Substitutions in an antibody Fv against a bacterial peptidylprolyl isomerase

Target, a peptidylprolyl isomerase from a candidate division KSB1 bacterium: MKPEADHIEVQHILIGFYGSLPGQSLNRPQSEAEALAKQVFEQAQQGADFDALVRQYSNDAYPGRYKLANAGVATTEGEYDRRMMVTGFGDVAFQLEVGEIGMAAYDPEKSKYGWHIIKRLQ

Starting antibody Fv: VH: EVQLVESGGGLVQPGGSLRLSCAASGFTLSEYYMHWVRQAPGKGLEWVAEFQSGKDKSYYADSVKGRFTISADTSKNTAYLQMNSLRAEDTAVYYCARLHSLKVLFDPDYFEVYWGQGTLVTVSS VL: DIQMTQSPSSLSASVGDRVTITCRASQSIFKWLAWYQQKPGKAPKLLIYSASSLQSGVPSRFSGSRSGTDFTLTISSLQPEDFATYYCQQLFDNPRTFGQGTKVEIK

Modelled complex:
Amino acid sequence: MKPEADHIEVQHILIGFYGSLPGQSLNRPQSEAEALAKQVFEQAQQGADFDALVRQYSNDAYPGRYKLANAGVATTEGEYDRRMMVTGFGDVAFQLEVGEIGMAAYDPEKSKYGWHIIKRLQ
Amino acid sequence: EVQLVESGGGLVQPGGSLRLSCAASGFTLSEYYMHWVRQAPGKGLEWVAEFQSGKDKSYYADSVKGRFTISADTSKNTAYLQMNSLRAEDTAVYYCARLHSLKVLFDPDYFEVYWGQGTLVTVSS
Amino acid sequence: DIQMTQSPSSLSASVGDRVTITCRASQSIFKWLAWYQQKPGKAPKLLIYSASSLQSGVPSRFSGSRSGTDFTLTISSLQPEDFATYYCQQLFDNPRTFGQGTKVEIK
């Protein structure tokens, strides 16, 4: 288990499903979202252009880049407190090395919107 | 502190035009779903329009489609509702509202909604 | 369009009463429903989001629940400041339709 940084910057791809997002009527069922997330995660790990994958697949707004301060760390302008984020996202993001790609799988309590494929940028 | 201030309401004749402004402070307007909601005197709330500036998309209620245009100027952190071909039934208090973030990363348990105080539009001869 | 059928349209109650207001959606909206309180001459105020989550600063006597497409706002012990009109709004899809409202009046 690695010590977590106080501040990180990440980019992510959100893969949602029917009913998982407010204000978006997605047609794909949960099982298809899982399959798609695994395919996109594999492409990202094999070195595909991550920014292009965000544009192509993400149900979050492009560019999906977030500056985060860890729990208990004061935020600066443009940063979000980790504790306000989807829990599963933060748990993966703060364990990544710079340049590393991870995935927070859908969980009805910890990752409520779907699958997050996360690249640590800084 | 988050604030929304509507302006531009007033008296206008049927068939006329009016532009409402919603000046936002304390947050970046393009990061949120921005809505216009109206309430006719003595009536309930009616959703009018939504702008998703991060996705460059807008949506309108059937009652205003083709007559109203929602837009934003992100450099001024301000949303607009252009209202054309106004009718008596458009008479209402118009609210702008910031609902939830376009950024689908925030835990829904930290959902916050802010409303402006409204601006009255009266369409009358 | 998703229709939100809110009931009752009005009710009379006394301070201390338990008050229940319902909204029914014409199709599944999952948990994407908000409840608002509005007092005369004021903008609406968010009470409950995501069907059952209490907004910060809202008294714990307010609660929301969901059973399928049926949603309920409950005030466990009505207080003088709770006499107002209440609205539900679905936030699942456009248009983001409101219920017709429920006016809660002094008995």
């Amino acid at each position: 288990m690695k010590p977590e940084a106080d501040h990180i910057e990440v980019q992510h791809i959100l893969i949602g499903f029917y009913g998982s997002l407010p204000g978006q009527s997605l047609n794909r069922p949960q099982s298809e979202a899982e399959a798609l997330a695994k395919q996109v995660f594999e492409q990202a790990q094999q070195g595909a252009d991550f920014d292009a994958l965000v544009r192509q697949y993400s149900n979050d707004a492009y560019p999906g880049r977030y500056k985060l301060a860890n729990a208990g760390v004061a935020t600066t302008e443009g940063e979000y407190d980790r504790r306000m984020m989807v829990t599963g996202f933060g748990d993966v993001a703060f364990q990544l090395e710079v340049g590393e790609i991870g995935m927070a799988a859908y969980d009805p309590e910890k990752s409520k919107y779907g699958w997050h494929i996360i690249k640590r940028l800084q | 502190e988050v604030q929304l201030v509507e302006s531009g309401g007033g008296l206008v004749q049927p068939g006329g035009s009016l532009r409402l402004s919603c000046a936002a402070s304390g947050f970046t307007l393009s990061e949120y779903y921005m809505h216009w909601v109206r309430q006719a005197p003595g009536k309930g709330l009616e959703w009018v329009a939504e702008f998703q500036s991060g996705k460059d998309k807008s949506y309108y209620a059937d009652s205003v489609k083709g007559r109203f245009t929602i837009s934003a100027d992100t450099s001024k952190n301000t949303a607009y509702l252009q209202m054309n071909s106004l009718r008596a039934e458009d008479t209402a208090v118009y609210y702008c509202a910031r609902l939830h973030s376009l950024k689908v990363l925030f835990d829904p348990d930290y959902f916050e909604v802010y409303w402006g105080q409204g601006t009255l539009v009266t369409v009358s001869s | 369009d998703i229709q939100m059928t809110q009931s009752p349209s009005s009710l009379s109650a006394s301070v201390g009463d338990r008050v229940t207001i319902t909204c029914r959606a014409s199709q599944s909206i999952f948990k994407w429903l908000a409840w608002y309180q509005q007092k005369p001459g004021k903008a609406p105020k968010l009470l409950i989001y995501s069907a059952s989550s209490l907004q910060s600063g809202v008294p714990s006597r307010f609660s929301g629940s969901r059973s399928g497409t049926d949603f309920t706002l409950t005030i466990s012990s009505l207080q003088p400041e709770d006499f107002a009109t209440y609205y539900c709004q679905q936030l699942f899809d456009n248009p983001r339709t409101f219920g017709q409202g429920t006016k809660v009046e002094i008995k």

Every structure and every verdict on binding here came from prediction, and none from measurement. Residues are numbered sequentially along each chain, not by an antibody convention. Binder residues carry the prefix VH or VL, and unprefixed residues belong to the target.

The site had two main parts. The first was a largely nonpolar surface formed by strand residues Leu14 and Tyr66, helix residues Met84 and Phe89, and nearby loops. CDR-H3 covered it, with VH Leu105 against Tyr66, Met85 and Phe89, and made backbone hydrogen bonds to Val86 and Met84. Beside it, Lys112 formed salt bridges with VH Asp107 and VH Asp109. The second part was the target loop from Tyr18 to Ser25, held mainly by CDR-L1 and CDR-L3. Each mutant was made from, and compared with, the best design so far, called the parent.

The first mutant, VH L105R + VH D107F + VL F30P, was strongly disfavored by the calculation. No reliable complex was predicted, so only the parent's contacts offer clues. Arginine put a charge where VH Leu105 had lain among nonpolar side chains, phenylalanine could not keep the salt bridge to Lys112, and proline replaced a ring that had rested on Tyr18 and Gly19. Burying a charge is usually costly, but any of the three could have contributed.

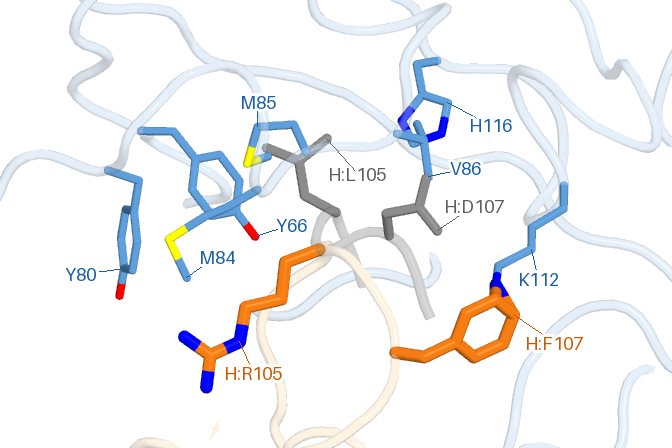
VH L105R + VH D107F near target Tyr66, Met84, Met85 and Lys112, with old side chains in gray, new ones in orange and target residues in blue. Only one of the repeated predictions is pictured each time, with dashes for its possible hydrogen bonds; a bond that most other predictions lack is treated as absent in the text.

VH F106D was about neutral, and the parent was kept. The phenylalanine in CDR-H3 had lain against Tyr80 and Met85, with its backbone bonded to Tyr113. With aspartate the pose shifted, and the residue bonded to the Met84 backbone and touched Val86. VH Leu102 picked up Tyr66 and Tyr80, while VH Val104 lost Leu14 and Leu21. The new contacts may have offset the loss of the ring.

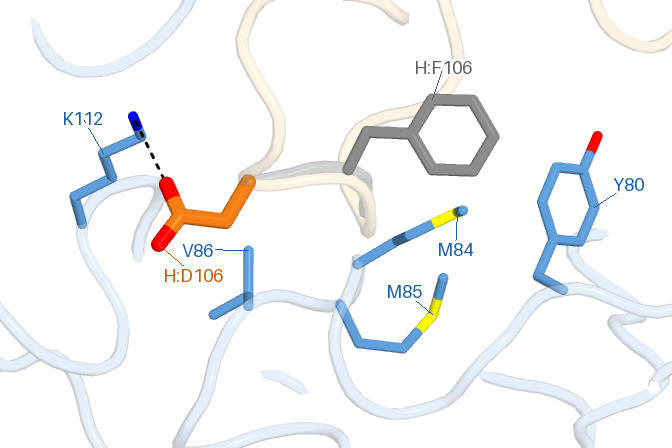
VH F106D with target Tyr80, Met84, Met85 and Val86.

The calculation neither favored nor disfavored VH V104I + VH D107Q, and the pair was not carried forward. Isoleucine kept valine's contacts with Leu14, Leu21 and Asp60 but not Tyr113. Glutamine gave up the salt bridge to Lys112 and preserved the backbone hydrogen bond to Met84. This suggests that the charge at VH 107 was dispensable, perhaps because VH Asp109 also paired with that lysine.

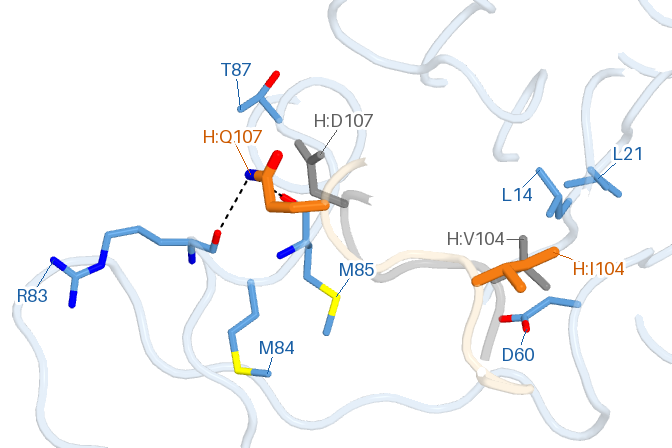
VH V104I + VH D107Q with target Leu14, Leu21, Asp60 and Met84.

VH L105M + VH Y110I came out about level with the parent, which stayed in place. The flexible methionine kept all of leucine's contacts and also reached His12 and His116. Isoleucine at VH 110 lost the tyrosine's contact with Met84. A gain and a loss may have cancelled, or neither may have mattered much.

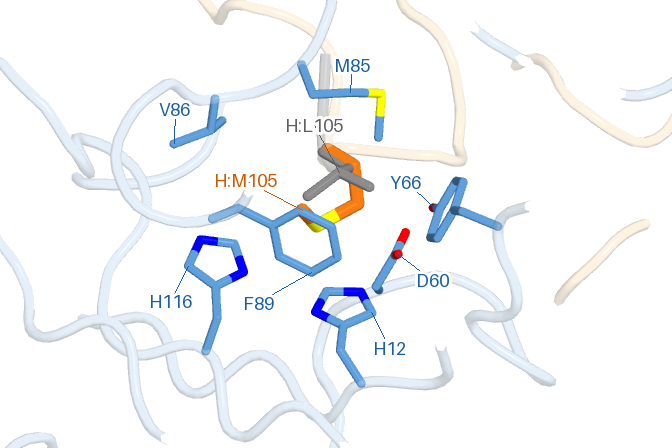
VH L105M among target His12, Tyr66, Met85, Phe89 and His116.

VH P108F + VH Y110V + VL W32T + VL L91V was disfavored and set aside. Its placement on the target was too uncertain to interpret. In the parent, VL Trp32 had bonded to the Gly19 backbone and covered Leu21 and Pro22, a span that threonine is probably too small to match. The other substitutions altered residues touching Lys112, Tyr113, Met84 and Gly23, so the cause could not be isolated.

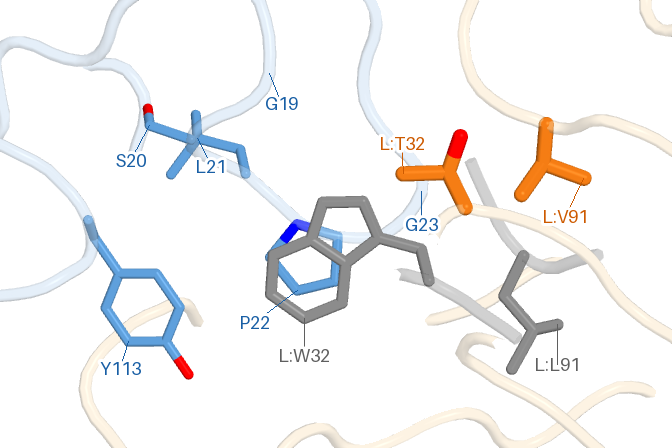
VL W32T + VL L91V beside target Gly19 to Gly23 and Tyr113.

The calculation disfavored VH L105Y + VH F106V + VL K31D + VL D93Q, again without a trustworthy pose. Tyrosine may have been too bulky or polar for leucine's place, and valine offered less surface to Tyr80 and Met85. VL Asp93, which had bonded to Ser25, was also replaced. Reversing the charge of VL Lys31 near Lys112 looks helpful on paper, but any benefit was hidden in this combination.

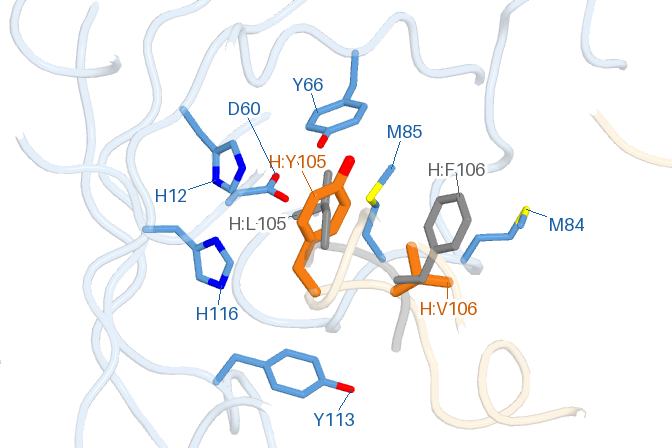
VH L105Y + VH F106V with target His12, Tyr66, Met85 and Tyr113.

VH L105I + VH F106Y was favored by the calculation and became the parent. Isoleucine kept Tyr66, Phe89 and the backbone bond to Val86, and added His12 and Tyr80. Tyrosine kept a ring against Tyr80 and leaned on Met84 in place of Met85. Nearby, VH Val104 lost its backbone bond to Asp60. These conservative changes plausibly refined the fit to the nonpolar surface, though neither was tested alone.

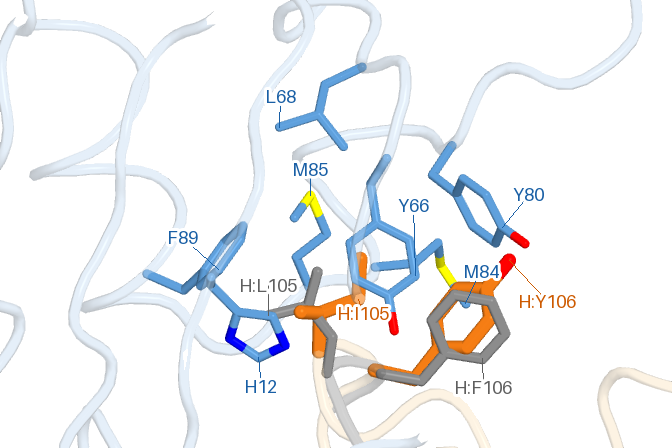
VH L105I + VH F106Y with target His12, Tyr66, Tyr80, Met84 and Phe89.

VL F30I + VL D93S was disfavored relative to this new parent. In CDR-L1, isoleucine still touched Gly19 but no longer Tyr18. In CDR-L3, serine only grazed Ser25, to which aspartate had made a hydrogen bond. Both changes thinned the contact with the same target loop, a likely reason for the result, although CDR-H3 also gained and lost contacts.

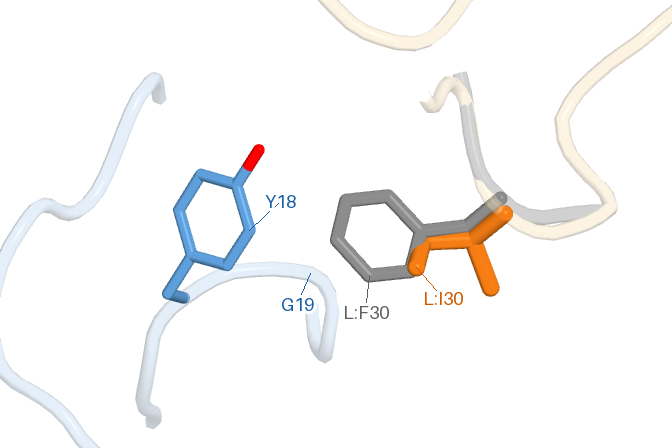
VL F30I beside target Tyr18 and Gly19.

The single substitution VH P108M was disfavored, so proline stayed. It had rested against Lys112 and Tyr113, whereas methionine lay on Met84. VH Tyr110 lost its own contact with Met84, and the backbone of VH Tyr106 lost its bond to Tyr113. The methionine seems to have disturbed its neighbours in CDR-H3, at a cost that a new contact between VH Leu102 and Ala61 did not repay.

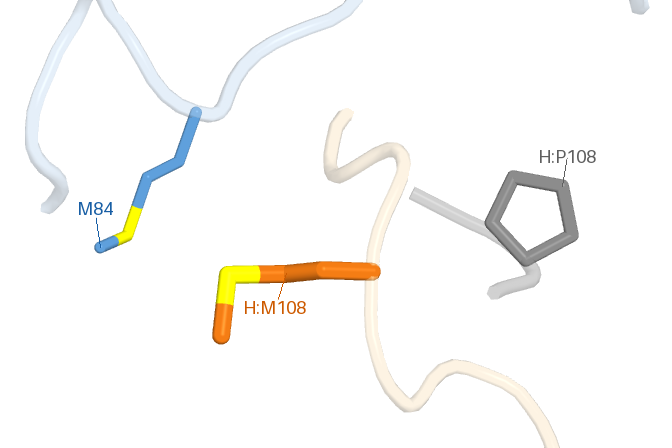
VH P108M beside target Met84, with the old binder laid onto the new pose.

The calculation favored VL P95T, and it was carried forward. Neither proline nor threonine at this CDR-L3 position made a lasting contact with the target, so the contacts do not explain the result. An effect on the loop's shape is possible.

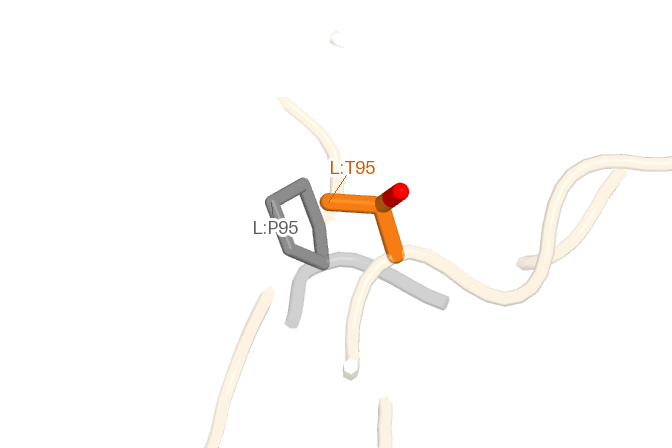
VL P95T, with no target residue close enough to be drawn.

VH Q52R + VH K57E + VH K103L + VH D107A was favored and became the next parent. In CDR-H2, arginine reached the Gly23 backbone with a hydrogen bond that glutamine had not made, while VH 57 stayed out of contact. Leucine at VH 103 lay on Tyr80, where lysine had touched Tyr66. Alanine kept the backbone bond to Met84 and exchanged the Lys112 salt bridge for a hydrogen bond from its own backbone, again suggesting that no charge was needed there. Elsewhere, VH Tyr33 and VH Lys55 gained contacts with the target loop around Ala61, and VH Val104 and VH Ile105 lost some packing. The credit belongs to the four substitutions as a group.

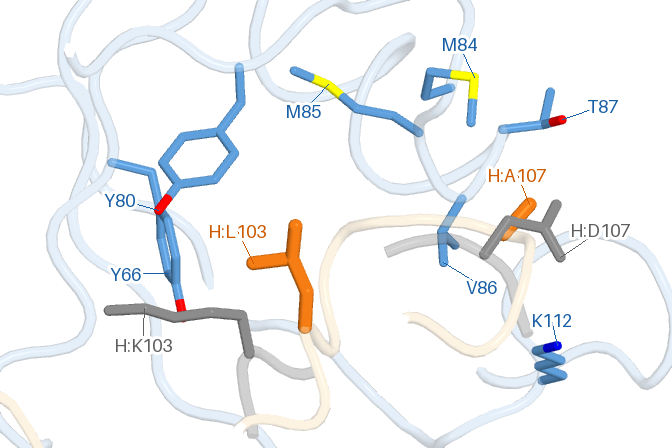
VH D107A + VH K103L with target Tyr66, Tyr80, Met84 and Lys112.

VL W32I, made alone, was strongly disfavored by the calculation. Tryptophan had spread across Ser20, Leu21 and Pro22 and bonded to the Gly19 backbone. Isoleucine has neither the broad ring nor a side-chain hydrogen bond donor, and the mutant gave no dependable pose. This points to VL Trp32 as an anchor, consistent with the earlier mutant containing VL W32T.

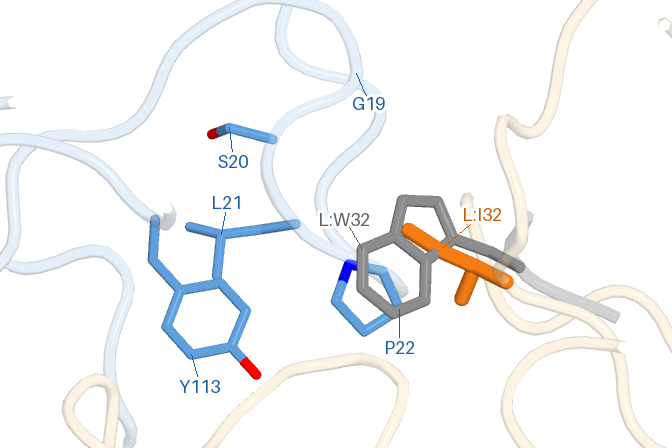
VL W32I laid onto the earlier design's pose, with target Gly19, Ser20, Leu21 and Pro22.

VH L99S + VH P108E + VL S28A was favored, and all three substitutions were kept. VH 99 made no stable contact before or after, and VL 28 only brushed Tyr18 in either form. VH Pro108 had by now come to rest on Met84, and the glutamate replacing it merely skimmed Tyr113. Packing on Ala61 and Ser25 was lost elsewhere, so the contacts do not account for the gain. A negative charge near Lys112 might have helped, but the glutamate formed no salt bridge. Proline was evidently not essential in this setting.

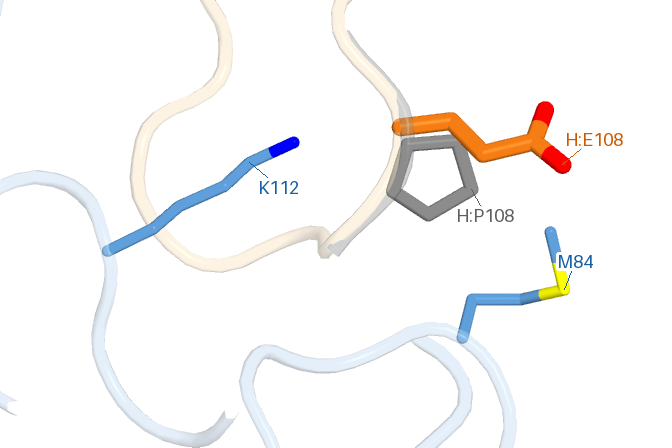
VH P108E near target Met84 and Lys112.

VH L103Y was disfavored by the calculation, and leucine was retained. Leucine had sat against Tyr80, whereas tyrosine made only glancing contact with it. The larger, more rigid side chain apparently fitted this spot less well.

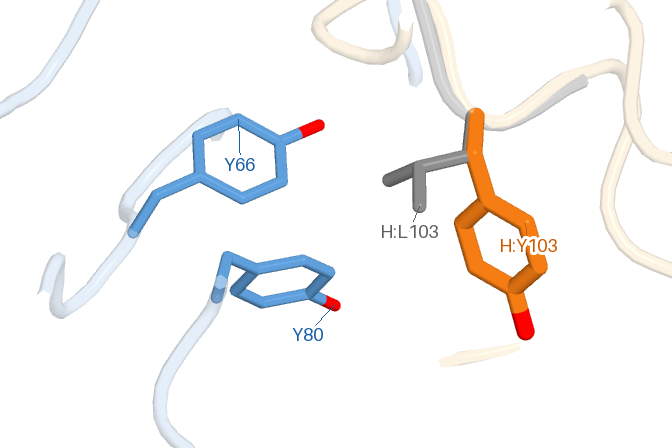
VH L103Y with target Tyr66 and Tyr80.

The best design overall was the parent left at the end, which the calculation strongly favored over the start and modelled with a confident interface. It carried Q52R + K57E + L99S + K103L + L105I + F106Y + D107A + P108E in VH and S28A + P95T in VL.

Final sequence: VH: EVQLVESGGGLVQPGGSLRLSCAASGFTLSEYYMHWVRQAPGKGLEWVAEFRSGKDESYYADSVKGRFTISADTSKNTAYLQMNSLRAEDTAVYYCARSHSLLVIYAEDYFEVYWGQGTLVTVSS VL: DIQMTQSPSSLSASVGDRVTITCRASQAIFKWLAWYQQKPGKAPKLLIYSASSLQSGVPSRFSGSRSGTDFTLTISSLQPEDFATYYCQQLFDNTRTFGQGTKVEIK

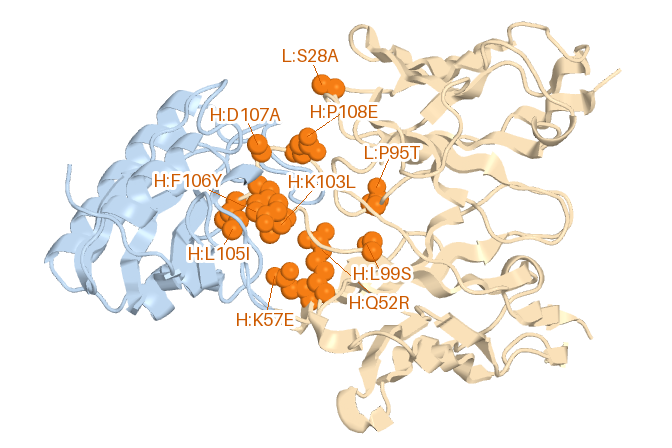
The whole final complex, with the target in pale blue, the binder in pale orange and side chains that differ from the start as orange spheres.

On this target, the predictions favor a largely hydrophobic CDR-H3 tip. That means leucine at VH 103 against Tyr80, a small branched residue at VH 104 against Leu14 and Asp60, and a medium-sized nonpolar residue at VH 105 against Tyr66 and Phe89. Isoleucine at VH 105 with tyrosine at VH 106 was the best pairing tried. Backbone bonds from VH 105 to Val86 and from VH 107 to Met84 persisted from start to finish. VH 107 can be small and neutral, with VH Asp109 supplying the salt bridge to Lys112.

Along the target's Tyr18 to Ser25 loop, the predictions favor tryptophan at VL 32 most clearly. They also support keeping VL Phe30 and VL Asp93, and the best design held Gly23 through VH Arg52 and the backbones of VL 91 and VL 92. Threonine at VL 95 was favored without touching the target. Single substitutions argue against isoleucine at VL 32, tyrosine at VH 103 and methionine at VH 108. Arginine and tyrosine at VH 105 are also suspect, although each appeared only alongside other changes.